A nanobody against a Salinisphaera MerR family regulator

The surface this nanobody covered on its target, a MerR family transcriptional regulator from Salinisphaera, was mostly helical and rich in arginine, with a loop near the C terminus at one edge. Nothing was tested at the bench; the structures and every effect on binding were model predictions.

Target sequence: MSDIHAPSLVCEHLPGDHTVSLGQLARACDMHAEWIIELVEHGVIEPAARHRGPQDVTVWYFSTTHLVRARRAARLHRDLAVNTPGLALALELMDEITTLRAELDATRERTPPASARD

Starting nanobody: EVQLVESGGGLVQPGGSLRLSCVGSGRTDDISVMGWYRQAPGQEPEFLARIDIYGNIKYADSVKGRFTISRDLAKSTVYLQMDYLKPEDTAVYYCNARTLFEDGPAWGQGTQVTVSS

Co-folded model of the target and the binder:
């Protein structure tokens, strides 16, 4: 398995419950690795980064959360032809809407579906 | 659209524990938030917990410290670990999920939890 699809990224060493490689991310989005790098550069996803190795290369560590967010970005990019700065804004707004709606559910939603209430 | 199926309910003695699971299927990539509610007969539904795709969690005060929500994003699954169960926790427990592209949450069918000796 190759972990060198872009600037020396190594996901195997990240502590935690799940580690996603740059290649896996690009494949899941049906996009090239360069597009994932652009997402990172514009702050659409913010992986953990370390410098290590004899060449002092940057190592990015991706999570499952980054995978989900990148796939959402890919859908917006394909569906709306939004450039990467626009993706950053759109995803922030959608996150806020989701949070606000979930808060409303917790205060308004008093009744599960009727079939579940007998 | 997203379909949700709860499991893990049952009969348990006071002080016992149960772990509920809720598995999503369908367009699960669109899920932003998953949560748990419960409803006892003759009572209003009660919010228990929610977790978003970033791991941000909220609990109702009534269950804080006893219930723990967690998730497995790869399996589109959310869990509710319930410890130190009391008779007043007896209810039908429901999972829900929100997506950006739907007006309201999707709901599961519910799973019965009964706390009795």
């Amino acid at each position: 398995m190759s972990d060198i699809h872009a600037p020396s990224l190594v996901c195997e060493h990240l502590p935690g419950d799940h580690t996603v490689s740059l290649g896996q991310l690009a494949r899941a989005c049906d996009m090239h690795a360069e597009w994932i790098i652009e997402l990172v550069e514009h702050g659409v996803i913010e992986p953990a980064a370390r410098h290590r190795g004899p060449q002092d290369v940057t190592v990015w560590y991706f999570s499952t959360t980054h995978l989900v967010r990148a796939r959402r970005a890919a859908r917006l990019h394909r569906d709306l032809a939004v450039n990467t700065p626009g993706l950053a804004l759109a995803l922030e707004l959608m996150d806020e809407i989701t949070t606000l709606r979930a808060e409303l559910d917790a205060t308004r939603e008093r009744t599960p579906p009727a079939s579940a209430r007998d | 659209e997203v379909q949700l199926v709860e499991s893990g309910g049952g009969l348990v003695q006071p002080g016992g524990s149960l772990r509920l699971s809720c598995v999503g299927s369908g367009r699960t990539d669109d899920i932003s938030v998953m949560g748990w509610y419960r409803q006892a007969p003759g009572q209003e539904p009660e919010f228990l917990a929610r977790i978003d795709i970033y791991g941000n969690i909220k609990y109702a005060d009534s269950v804080k410290g006893r219930f723990t929500i967690s998730r497995d994003l790869a399996k589109s699954t959310v869990y509710l670990q319930m410890d130190y169960l009391k008779p007043e926790d007896t209810a039908v427990y429901y999972c829900n999920a929100r997506t950006l592209f739907e007006d309201g949450p999707a709901w599961g069918q519910g799973t019965q939890v009964t706390v009795s000796s």

Residues are numbered sequentially along each chain, not by an antibody scheme. Each mutant was built on the template, the best binder so far, and compared with it.

The first mutation was Ile53Tyr in CDR2, where the isoleucine lay against target Val68 and made a backbone hydrogen bond to target Thr65. The model expected binding to fall. The mutant could not be placed reliably, perhaps because the ring was too bulky for this spot.

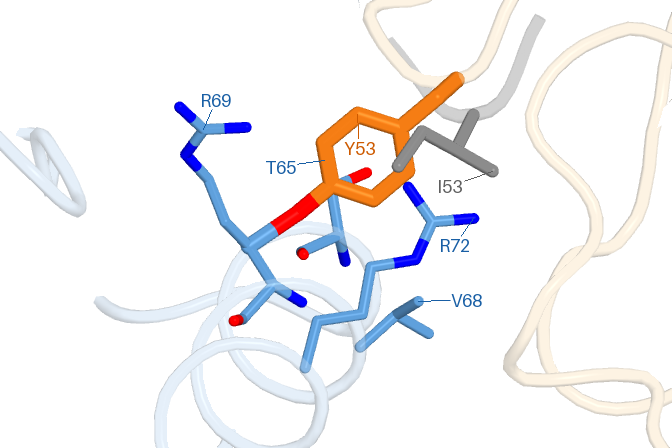
Ile53Tyr beside target Thr65, Val68, Arg69 and Arg72, with the old side chain gray, the new one orange and target residues blue. Each close-up shows one of several predicted models, with close polar atoms joined by dashes; the description keeps to bonds found in a majority of the models.

Tyr54Asp replaced the neighboring ring, which rested on target Thr65, Arg69 and Asp95 and hydrogen-bonded to the latter two. Predicted binding was about unchanged. The aspartate formed a salt bridge with Arg69 but sat near the like-charged Asp95, so gains and losses probably canceled.

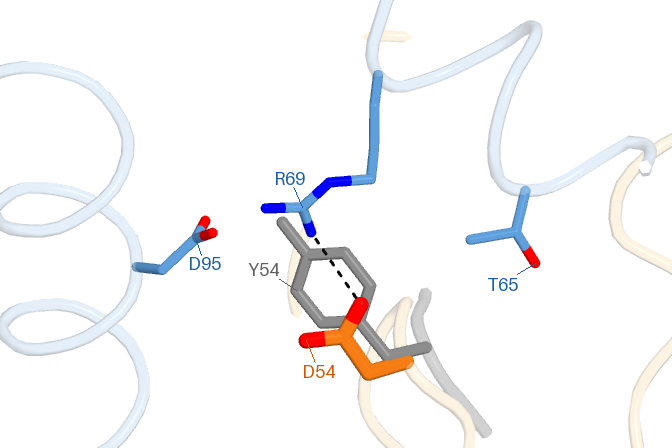
Tyr54Asp with target Thr65, Arg69 and Asp95.

In CDR3, Leu100Phe changed a residue that leaned on target Met94. This mutant was predicted to bind tighter and became the template. The phenylalanine kept Met94, reached target Ile97 and made a backbone hydrogen bond to target Arg101. The larger side chain likely covered more of this nonpolar patch.

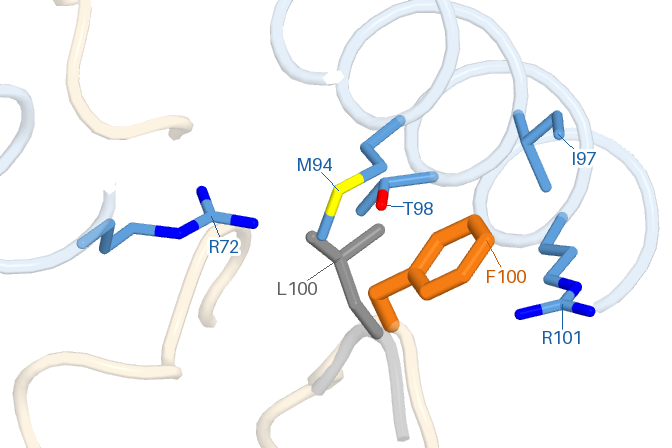
Leu100Phe with target Met94, Ile97 and Arg101.

Phe100Ser then exchanged that ring, seated on target Met94 and Ile97, for a small polar group. The mutant underperformed the template in the model. Serine only grazed target Arg72 and Met94, presumably leaving the patch uncovered.

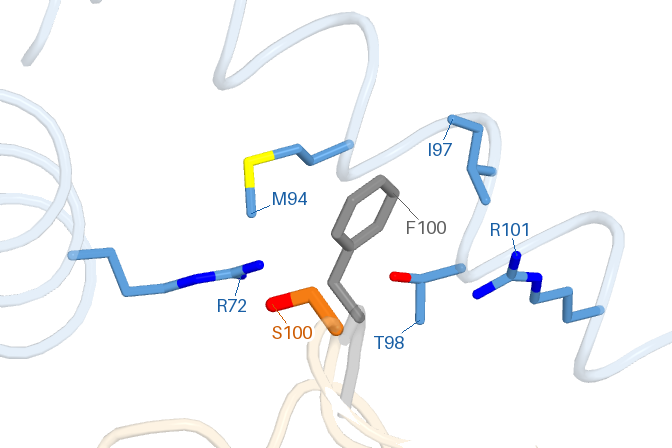
Phe100Ser with target Arg72, Met94 and Ile97.

Arg27Glu and Ser32Arg came together in CDR1. Arg27 had sat near the like-charged target Arg75, while Ser32 hydrogen-bonded to target Arg72 and touched target Thr98. Binding was expected to drop. Glu27 found no lasting partner, and Arg32 paired with target Asp95 but pressed its charge against Arg72. That repulsion may have hurt, though neither mutation was tried alone.

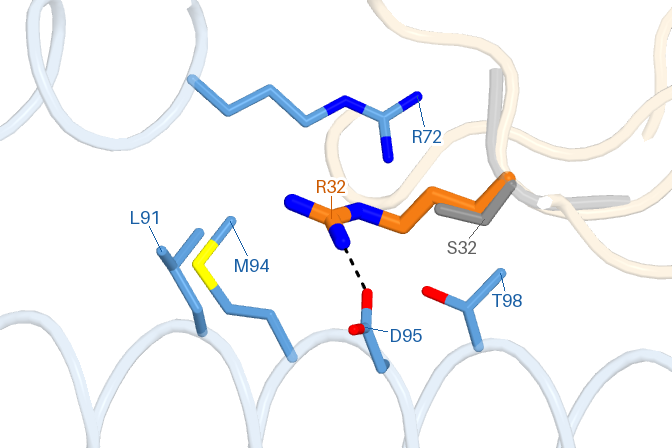
Ser32Arg with target Arg72, Asp95 and Thr98.

Arg50Pro and Ile53Val altered CDR2, where Arg50 lay across target Ala102 and Glu103 and the backbone of Ile53 bonded to target Thr65. The pair showed greatly reduced binding in the prediction. No trustworthy pose emerged. Proline may have distorted the strand, but its effect could not be separated from the valine's.

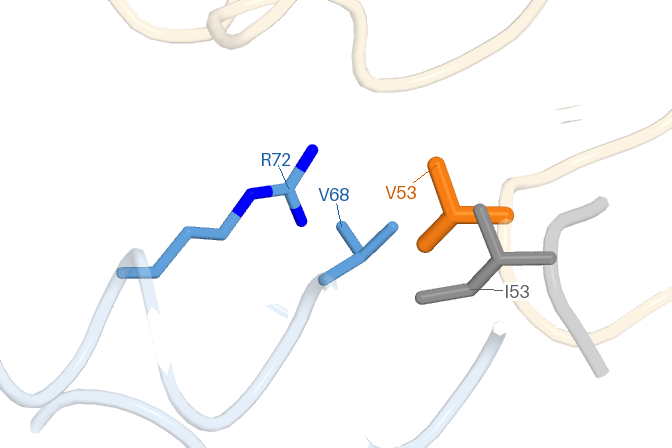
Ile53Val with target Val68 and Arg72.

Phe100Tyr added a hydroxyl to the ring contacting target Met94 and Ile97. Against the template, it was predicted to bind more weakly. The model did not settle on a placement; possibly the polar tip suited the greasy patch poorly.

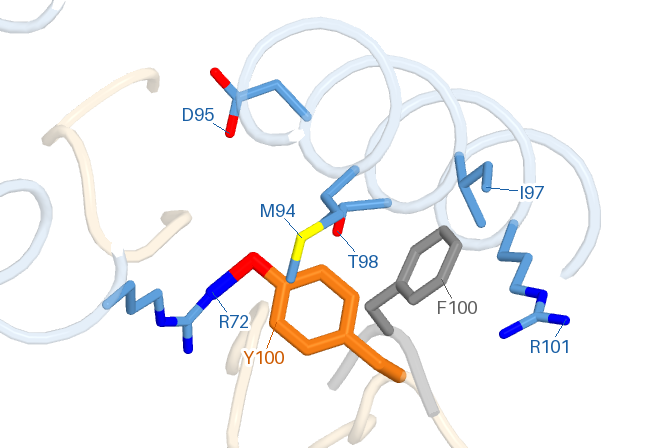
Phe100Tyr with target Met94, Ile97 and Arg101.

Arg98Ser removed a CDR3 arginine that formed a salt bridge with target Asp105 and lay along target Arg101, close to the positive charges of both that residue and target Arg110. The mutant fell far short of the template in predicted binding. Its pose was uncertain. Serine probably offered neither the charge pairing nor enough nonpolar surface to compensate.

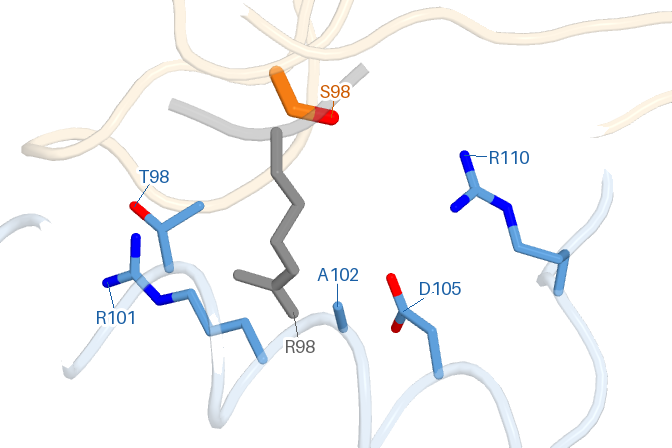
Arg98Ser with target Arg101, Asp105 and Arg110.

Arg98Asn and Thr99Asn changed the same arginine and its neighbor, which only brushed target Arg101. The model expected binding to decline. Asn98 made glancing contact with target Ala102 and Asp105, and Asn99 remained marginal. Lost packing and charge pairing at binder position 98 were a plausible cause, although the second mutation may have contributed.

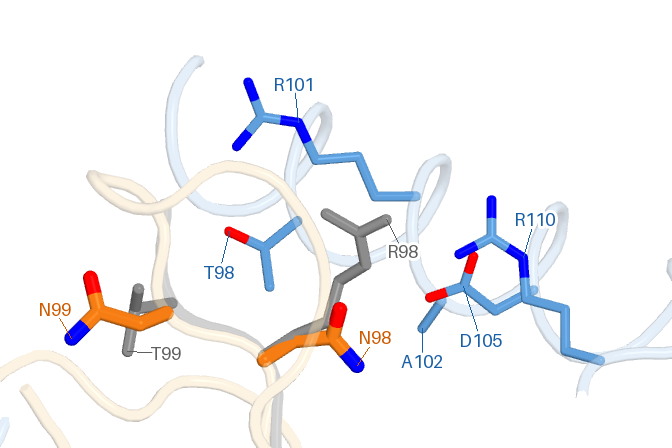
Arg98Asn and Thr99Asn with target Arg101, Ala102 and Asp105.

Arg50Trp replaced the CDR2 arginine lying over target Ala102 and Glu103. Predicted binding improved greatly, and this became the template. Tryptophan touched the same residues, while binder Phe100 shifted from target Ile97 toward Arg72 and lost its backbone bond to target Arg101. The contacts alone did not explain so large a gain, but a broad, uncharged ring may have covered the small alanine better.

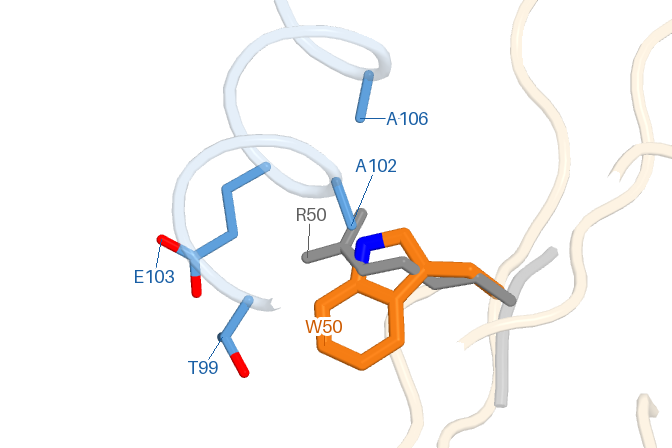
Arg50Trp with target Thr99, Ala102, Glu103 and Ala106.

Ile31Val in CDR1 was combined with Asp103Tyr in CDR3. The backbone of Ile31 had bonded to target Arg72, and Asp103 had formed a salt bridge with target Arg101. Mutant and template were predicted to bind about equally. Val31 made no steady contact, while Tyr103 lay against Arg101, perhaps making up in packing for the lost polar interactions.

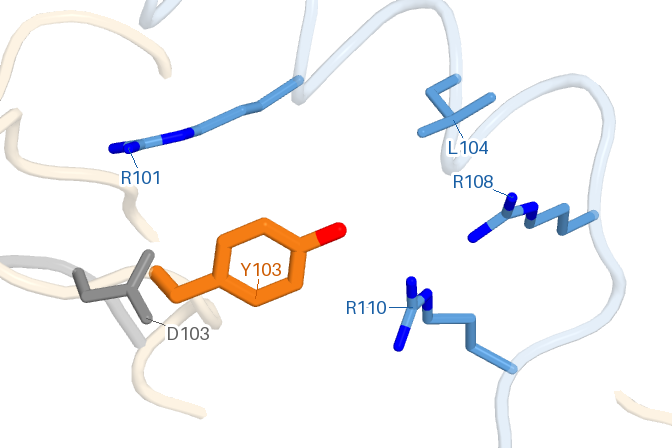
Asp103Tyr with target Arg101, Leu104, Arg108 and Arg110.

Phe101Arg replaced a CDR3 ring nestled among target Arg72, Arg75, Leu76 and Met94. In the model, this mutant badly underperformed the template. The new arginine held no stable contact, and binder Asp29 and Asp30 lost their backbone bonds to Arg72. A positive charge was likely unwelcome in a site lined by arginines and nonpolar side chains.

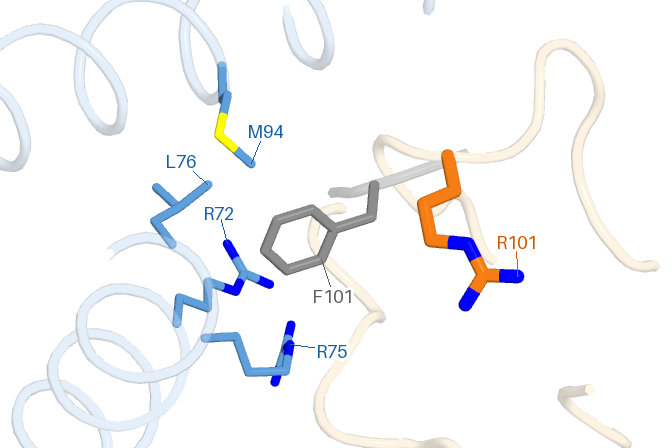
Phe101Arg with target Arg72, Arg75, Leu76 and Met94.

Asp29Glu lengthened a CDR1 residue that made a salt bridge with target Arg71 and a backbone hydrogen bond to target Arg72. Binding was expected to weaken. Glutamate kept the backbone bond but lost the salt bridge, suggesting that reach mattered as well as charge.

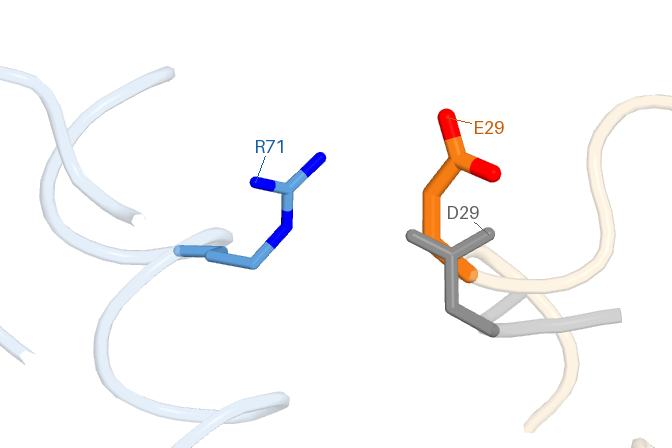
Asp29Glu with target Arg71.

Asp29Thr took the charge away from that same partner of target Arg71. It showed reduced binding in the prediction. Threonine touched Arg71 and kept the backbone bond to Arg72, but simple contact apparently could not replace the ion pair.

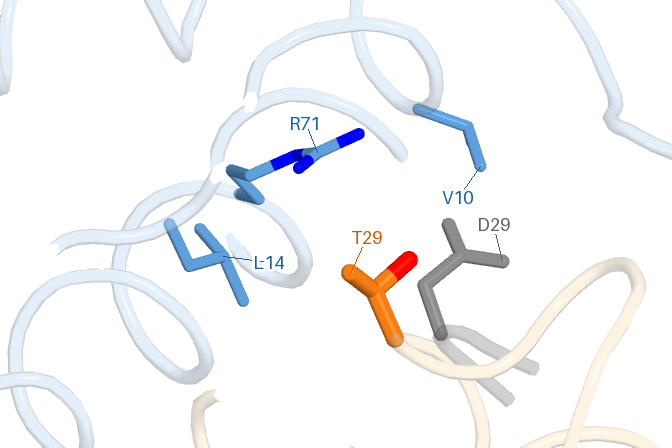
Asp29Thr with target Val10, Leu14 and Arg71.

Arg27Ile and Asp103His removed, respectively, the positive charge near target Arg75 and the salt bridge to target Arg101. The mutant was computed to bind more weakly than the template. Ile27 scarcely reached Arg75, and His103 had no consistent partner. Losing the salt bridge may have outweighed any relief of repulsion, though the two effects were not separated.

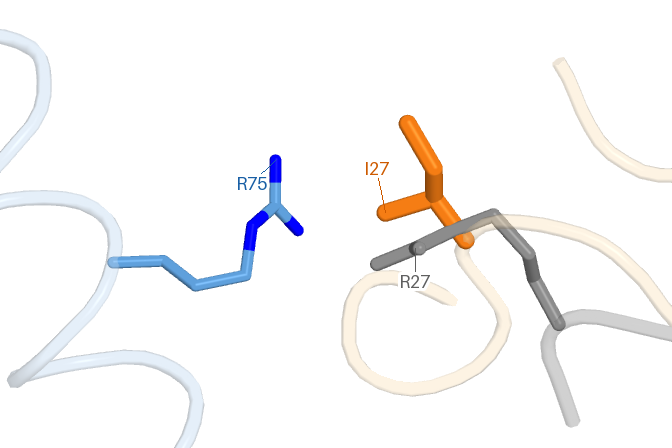
Arg27Ile with target Arg75.

Asp103Phe changed the partner of target Arg101 on its own. This mutant trailed the template in predicted binding. The ring only skimmed Arg101, so unlike the earlier tyrosine it seemed to offer little in exchange for the salt bridge.

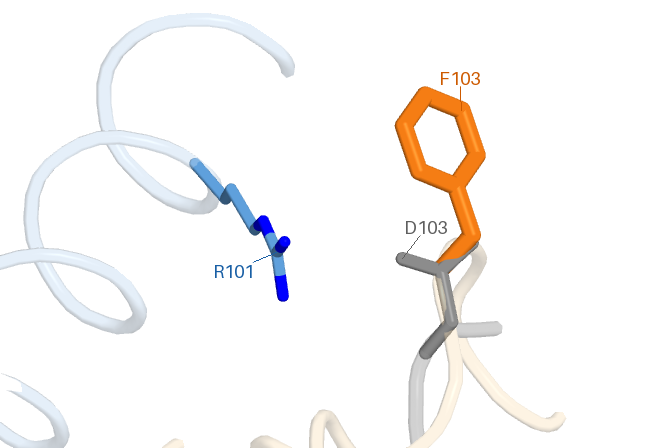
Asp103Phe with target Arg101.

Phe101His put a smaller, more polar ring in place of the one among target Arg72, Arg75, Leu76 and Met94. The model expected binding to fall sharply. Histidine kept no steady hold on the target. Taken with the arginine result, this suggested that the site needed a large nonpolar group.

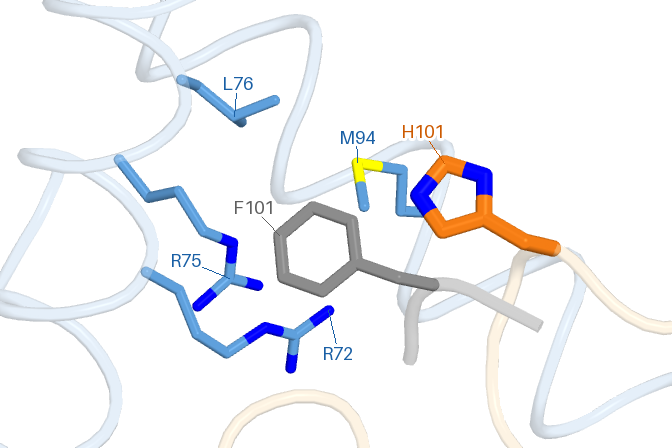
Phe101His with target Arg72, Arg75, Leu76 and Met94.

Arg27Gln and Arg98Val replaced the arginine near target Arg75 and the one that paired with target Asp105 while close to target Arg101 and Arg110. The mutant showed improved predicted binding and became the template. Gln27 made only slight contact with Arg75, while Val98 nestled against target Thr98, Arg101 and Ala102. Binder Thr99 gained a backbone bond to Arg101, and binder Phe100 moved onto target Ile97 and Thr98. Less repulsion and closer nonpolar packing, which serine and asparagine had not supplied, probably outweighed the lost salt bridge, but neither mutation could be credited alone.

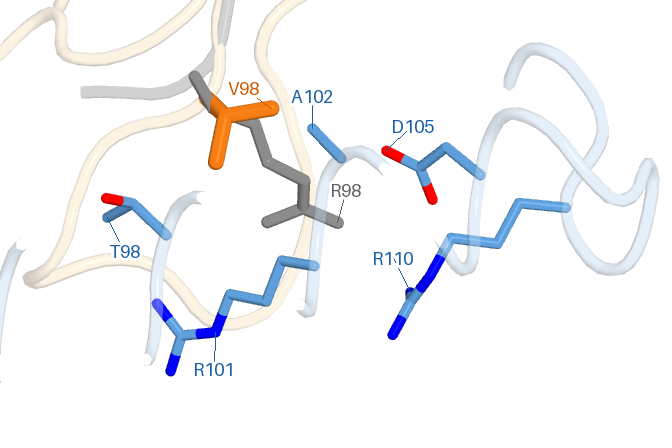
Arg98Val with target Thr98, Arg101, Ala102 and Asp105.

That mutant was the best design overall, carrying Arg27Gln, Arg50Trp, Arg98Val and Leu100Phe. It had a confidently modelled interface and was predicted to bind far better than the starting nanobody.

Final nanobody: EVQLVESGGGLVQPGGSLRLSCVGSGQTDDISVMGWYRQAPGQEPEFLAWIDIYGNIKYADSVKGRFTISRDLAKSTVYLQMDYLKPEDTAVYYCNAVTFFEDGPAWGQGTQVTVSS

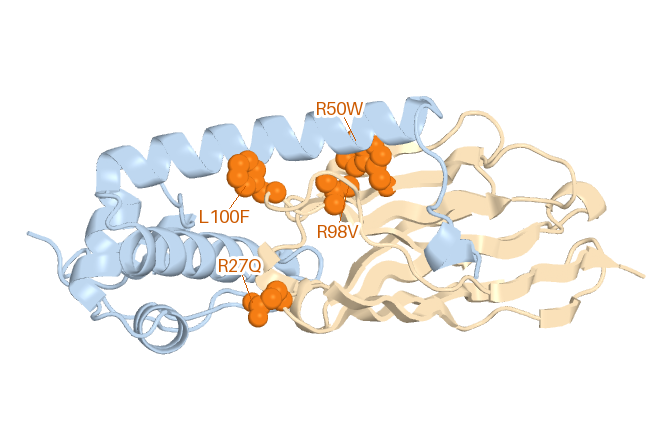
The final complex, with the target pale blue, the binder pale orange and the side chains that differ from the start as orange spheres.

On this target, the predictions favored hydrophobic cover along the helix running from Met94 to Ala106. In the binder, that meant tryptophan at 50 over target Ala102 and Glu103, phenylalanine at 100 on target Met94 and Ile97, and phenylalanine at 101, which still touched Met94 in the final design. Valine at 98 was favored together with glutamine at 27. Around the target's arginines, the predictions preferred aspartate at binder position 29 for Arg71, and either aspartate at 103 or, alongside Val31, tyrosine. Position 54 accepted tyrosine or aspartate.

They disfavored small polar residues at binder positions 98 and 100, tyrosine at 53 or 100, arginine or histidine at 101, and a longer or uncharged side chain at 29. Overall, the model favored well-fitted nonpolar side chains, a precisely placed acid and less positive charge facing this arginine-rich surface.